# Reshaping a nanobody against a Paenibacillus flagellar protein

Let's begin with the surface our nanobody covers: a loop near the target's N terminus, a helical stretch in the middle of the chain, and a cysteine-bearing loop further along. The target is a flagellar protein from an unclassified Paenibacillus.

Here is its sequence: MSMLKVANCPKCGKVFQKNMRNLCQPCQQACDNQYEQCHAYLLRHRTASTEEVSEAVNVPAAVIHGLIKENKLPVSYFAGLTFPCESCGSPIRQHKLCACCKSRLDSDIRELKEREAKDRERGSGFHVREGTRR

And here is the starting nanobody: QVQLVESGGGLVQAGDSLRLSCAASGRPLYFWEMGWFRQAPGKERERVASIDTYTGRTDYADSVKGRFTISRDNAKRTLYLQMNTLKPEDTAVYYCAAARGYPYDYWGQGTQVTVSS

This is the structural model for those sequences.
């Protein structure tokens, strides 16, 4: 009977029966309470920054970042909210990377492709006999 | 793929101190929260300490308050756990964990800490 599957809660470490949210019930309730507190504050302080909400509601900024990522606190409705760039942590309002990190990633990919092209040119400088054609 | 690697574990005597380190390898990845967990034989895994990387706010399990200190170095992408006044009850495998969401998404392999009386 698979309904008896248990796991360690990834937030608090306690053993719990697996569920769709992958959190023990106390951690689910804490998360829902934190959402309600942040949302209520933002309804009264629509331009509050992520830092301001974190301080006023007494919740970690990571909670607010998660709520933004899940679209429970949409940045389109709350102009002061930001979340961190996945690479460097700079505040952004859309996408996964800030412009700087996006540009660096694009440059790194371009360099890798050029290096791979040069390796193929060096390899292709040695003839393969006709009978080994693929 | 990002990997977390713990180090600094070992065998010590009661009253001793140890400092655990956790290094992130792979592509640069900004974690929103980091923490330390531990699991003793036959016991549930428990959260020991956590730090919000944006605010620096820390939180500790009652059993380690005042004895353990979590910290991190952004430049080195390293998380630390300073463990002072160690007790035999602190004997466990210690795991580094990190999150870009809720709950923790990244886990280390663990490092053994053994405290003898």

All structures and binding outcomes here are computed predictions, and experiments might show something different. Residues are numbered sequentially along each chain, without an antibody scheme. Each candidate is built from, and compared with, the best design so far, which we call the template.

## Y30→R

We start in CDR1, where the binder's Y30 rests on target P84, C88 and G89 and shares a backbone hydrogen bond with E86. With arginine here, the candidate is predicted to bind far worse. No reliable bound arrangement emerges, so we can only infer that the flat ring suits this loop better than a flexible, charged chain.

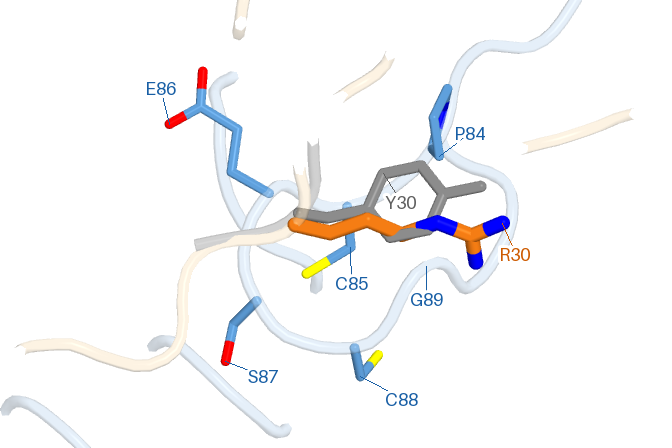
Y30→R beside target residues P84 through G89, with the old side chain gray, the new one orange and the target's residues blue. Dashes in these pictures mark polar contacts in a single prediction; some don't hold up in repeat predictions, and the text doesn't count them.

## E33→R and R100→Y

These replacements involve two salt bridges, from CDR1's E33 to target K11 and from CDR3's R100 to target E86. Predicted binding is much worse, and the nanobody's placement becomes uncertain. Lost charge pairing is a plausible cause, but we cannot divide the blame between the replacements.

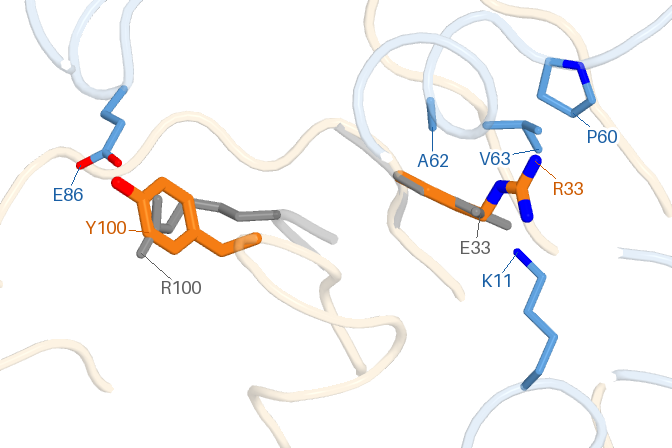
E33→R and R100→Y, laid onto the earlier design's pose, with target K11, P60, A62, V63 and E86.

## W32→S

CDR1's W32 lies across target A62, H65, G66, K69 and P84. What happens with serine? The candidate is predicted to bind about as well, and the template stays. S32 touches only A62, while binder Y104 gains a backbone hydrogen bond to target P10 and other contacts shift. Apparently tryptophan's full bulk is dispensable.

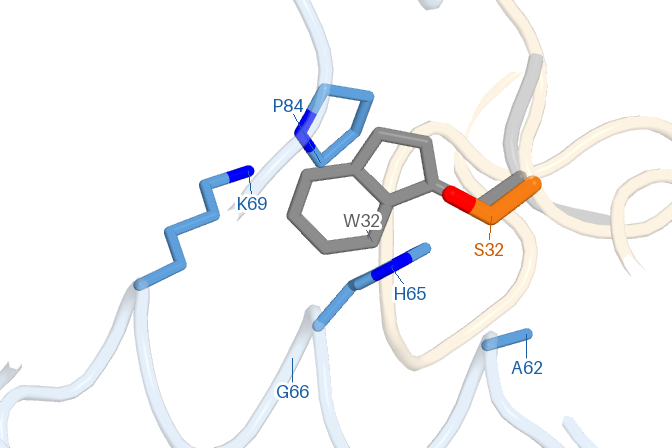
W32→S with target A62, H65, G66, K69 and P84.

## P103→N

In CDR3, P103 sits against target P10 and L23. Asparagine in its place is predicted to bind better, so N103 enters the template.

N103 keeps only the P10 contact, but its neighbours gain hydrogen bonds involving backbone atoms: binder R100 with target K69, Y102 with C27, and Y104 with P10. Removing proline's constraint may let the loop settle more comfortably.

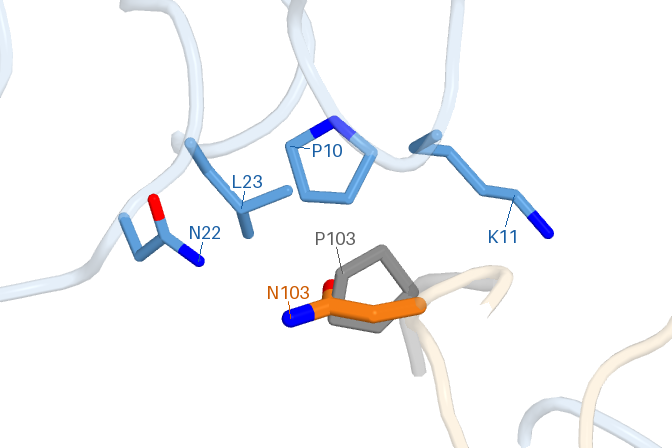
P103→N with target P10, K11, N22 and L23.

## D52→T

Now to CDR2, where D52 touches target A61 and hydrogen-bonds to the backbone of A61 and A62. We put in threonine, and the prediction is far worse binding, with no dependable pose. Aspartate is well suited to accepting hydrogen bonds at the start of a helix, and neutral, branched threonine probably cannot reproduce that geometry.

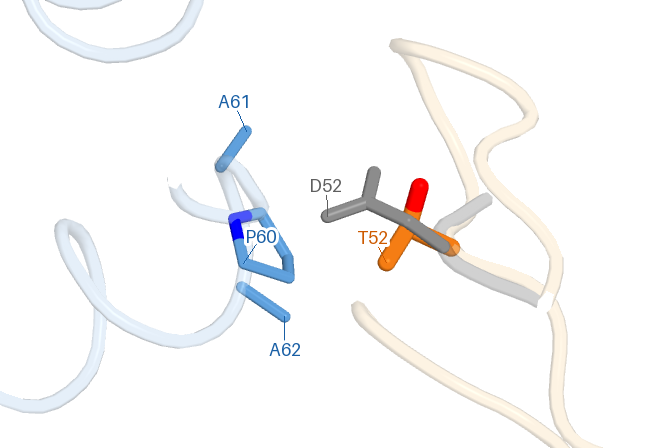
D52→T, laid onto the earlier design's pose, with target P60, A61 and A62.

## Y54→W

Also in CDR2, Y54 contacts target E51, A61 and H65, with a hydrogen bond to E51. The tryptophan candidate is predicted to bind better and becomes our template. W54 retains those interactions and extends to target F83, P84 and P91. Spanning helix and loop may be what helps in this particular design.

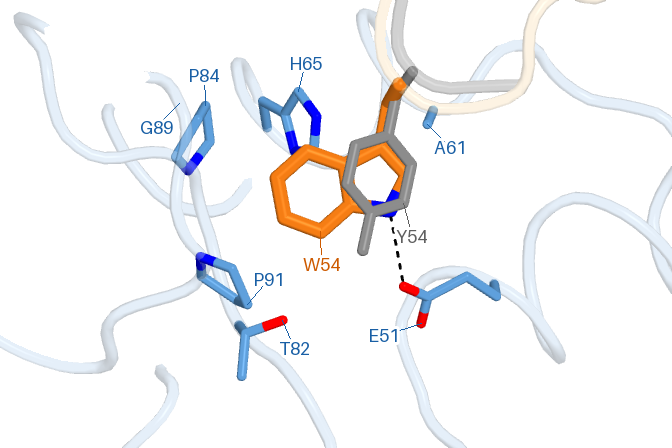
Y54→W with target residues including E51, A61, H65, P84 and P91.

## W32→Y

We return to binder W32, still against target A62, H65, G66, K69 and P84, and try tyrosine. Predicted binding is better, and we carry Y32 forward.

It touches the same residues. Elsewhere, binder R100 regains a backbone hydrogen bond to target K69, while a few contacts disappear, including that of W54 with target F83. The smaller ring may fit more easily, though the contacts offer no clear explanation.

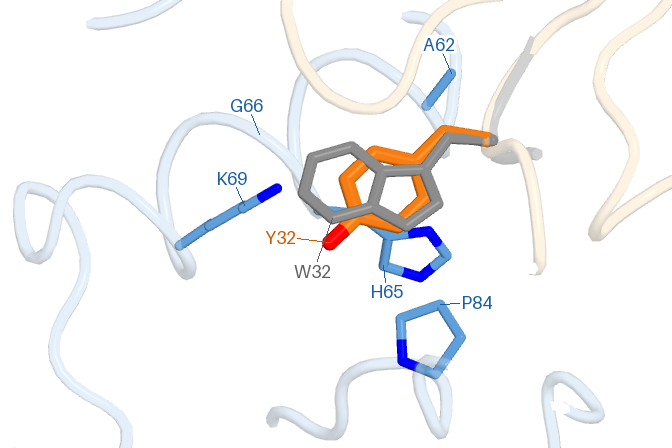
W32→Y with target A62, H65, G66, K69 and P84.

## Y104→V

CDR3's Y104 leans on target P10 and K11, its backbone hydrogen-bonded to that of P10. Valine here is predicted to bind far worse, and no trustworthy complex results. A short, branched side chain probably cannot supply the surface that the ring offers to K11.

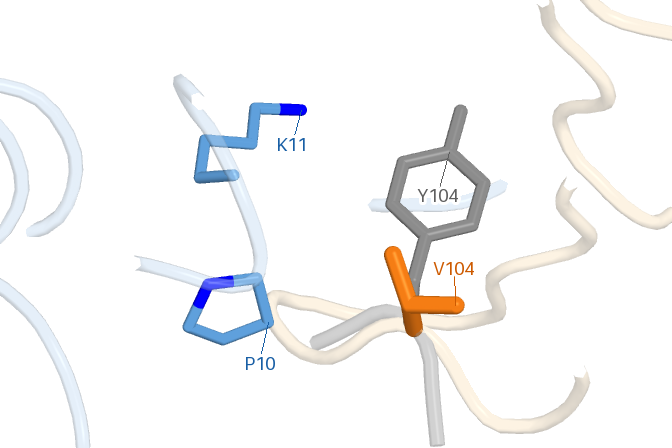
Y104→V with target P10 and K11.

## P28→K and A99→G

CDR1's P28 only grazes target E86 and S87, and CDR3's A99 has no lasting contact. With lysine and glycine respectively, the candidate is predicted to bind better, and both join the template.

K28 rests on target S87, despite the like charge of target R104 nearby, while G99 still makes no steady contact. Binder L29 picks up target E86, and Y32 lets go of K69. Altered loop flexibility could be responsible, but neither replacement can be credited alone.

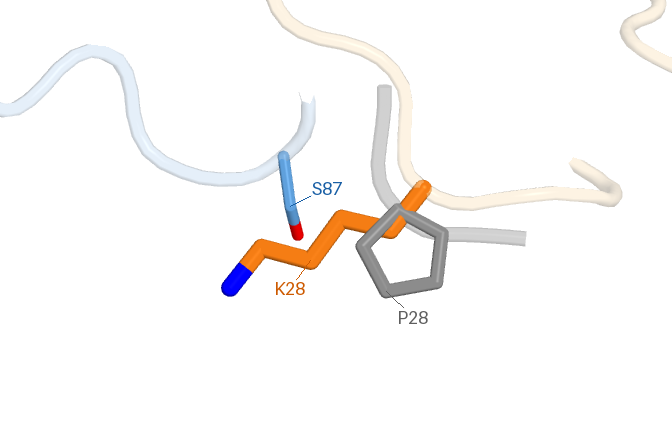
P28→K beside target S87.

## Y32→K

Binder Y32 now touches target A62, H65 and P84. Make it lysine, and predicted binding becomes much worse. Yet K32 touches those same residues, while contacts shift elsewhere, with framework E44 losing its hydrogen bond to target V15. Since serine was tolerated earlier, the likely trouble is less the missing ring than a positive charge near target H65 and K69.

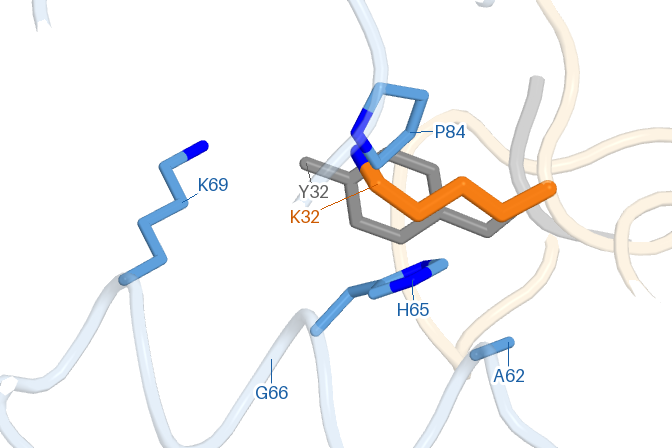
Y32→K with target A62, H65, G66, K69 and P84.

## E33→W

Here binder E33, the salt-bridge partner of target K11, is replaced on its own. With tryptophan, the candidate is predicted to bind worse. W33 finds target P60, A62 and V63, but the bridge is gone, as is the hydrogen bond from binder Y102 to target C27. The new nonpolar contact seems not to repay those losses.

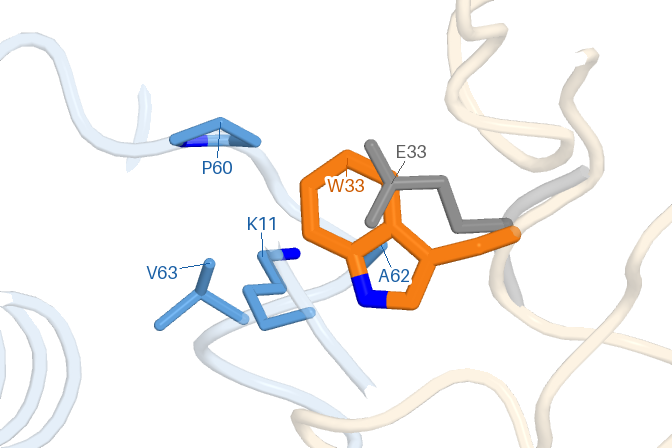
E33→W with target K11, P60, A62 and V63.

## Y104→A

In the current template, Y104 lies against target K11 and keeps its backbone hydrogen bond with P10. Far worse binding is predicted for alanine. A104 merely brushes P10, and neighbouring Y102 loses a backbone hydrogen bond to target K11. This suggests that the tyrosine side chain helps hold the CDR3 backbone in position.

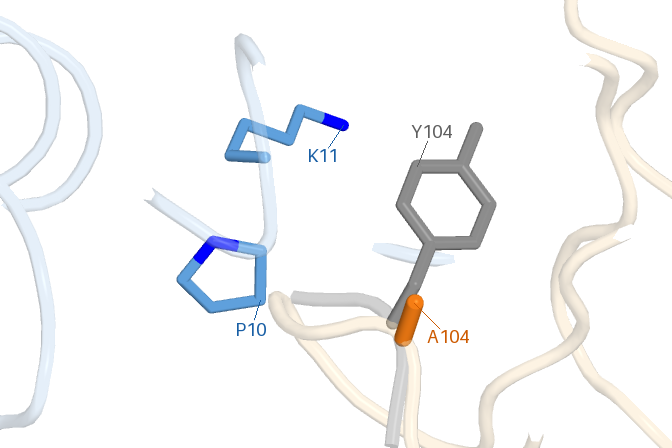
Y104→A with target P10 and K11.

## Y104→D

What about aspartate for that same tyrosine, next to target P10 and the positively charged K11? This candidate is predicted to bind much worse. D104 does form a salt bridge, but with target K69, and binder Y102 loses its hydrogen bonds to target K11 and C27. The pose appears to shift, and the new charge pair evidently fails to compensate.

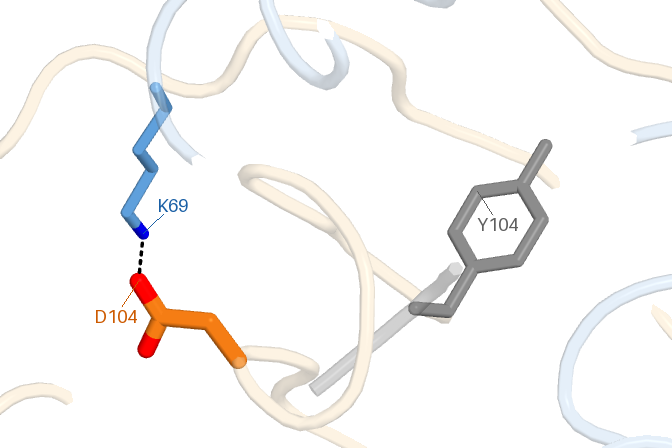
Y104→D with target K69, the old binder laid onto the new pose.

## W54→Y

Binder W54 hydrogen-bonds to target E51 and also touches A61, H65, P84 and P91. Restoring tyrosine leaves predicted binding essentially unchanged, so the template keeps W54. Y54 contacts just A61 and H65. The contacts don't explain why this costs so little; perhaps tryptophan's earlier advantage depended on the surrounding sequence.

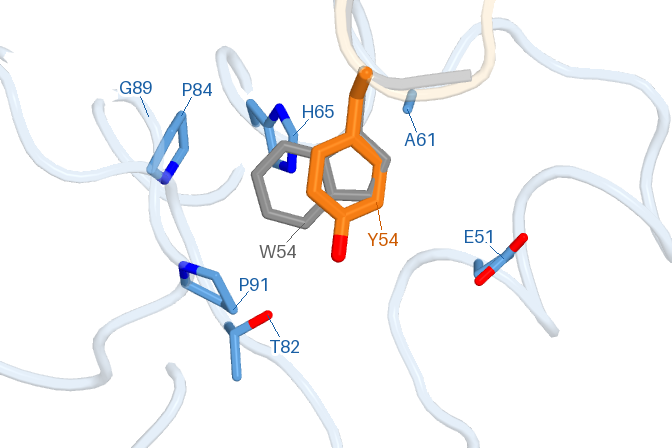
W54→Y with target residues including E51, A61, H65, P84 and P91.

## L29→P and Y30→S

In CDR1, L29 touches target E86, while Y30 covers P84, C88 and G89 and bonds to E86's backbone. With proline and serine, the nanobody is predicted to bind far worse and cannot be placed with confidence. Losing the ring would fit what we saw with Y30→R, although proline may also distort the loop.

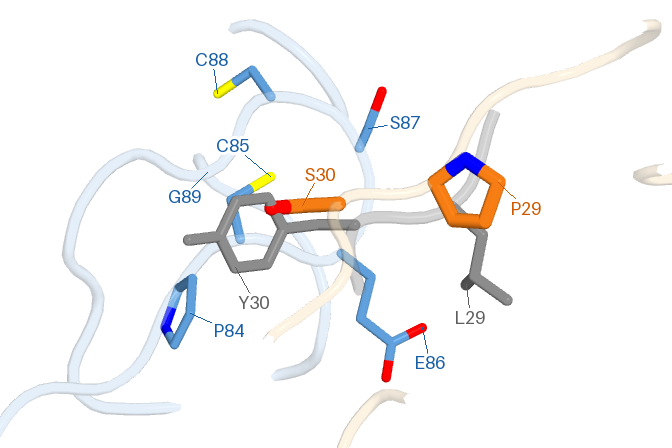
L29→P and Y30→S beside target residues P84 through G89.

## The resulting design

Our best design carries P28→K, W32→Y, Y54→W, A99→G and P103→N. It is predicted to bind far better than the starting nanobody, with a confidently modelled interface.

Its sequence is: QVQLVESGGGLVQAGDSLRLSCAASGRKLYFYEMGWFRQAPGKERERVASIDTWTGRTDYADSVKGRFTISRDNAKRTLYLQMNTLKPEDTAVYYCAAGRGYNYDYWGQGTQVTVSS

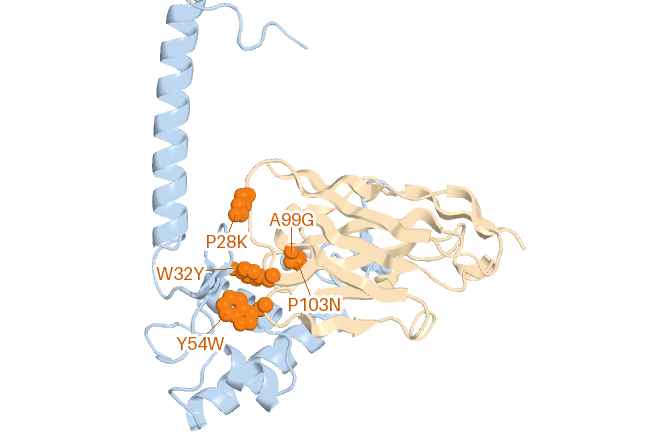
The whole final complex, with the target pale blue, the binder pale orange and side chains that differ from the start as orange spheres.

## What this target wants from a binder

The predictions favor tyrosine at binder position 30, against the target's P84–G89 loop, and at 104, against P10 and K11, each combining ring contact with a backbone hydrogen bond. They also favor two acidic binder residues, D52 at the backbone of target A61 and A62, and E33 opposite target K11. Binder Y102 makes broad contact and R100 pairs with target E86, though neither was tested alone.

At binder position 32, tyrosine is preferred, while 54 accepts tryptophan or tyrosine in the final setting. Asparagine is favored over proline at 103, and K28 with G99 is favored as a pair.

The predictions argue against positive side chains at 30 or 32, threonine at 52, tryptophan at 33, and small or acidic residues at 104. On this surface, they favor keeping the existing charge pairs and backbone hydrogen bonds at 30, 33, 52 and 104 over trading them for new contacts.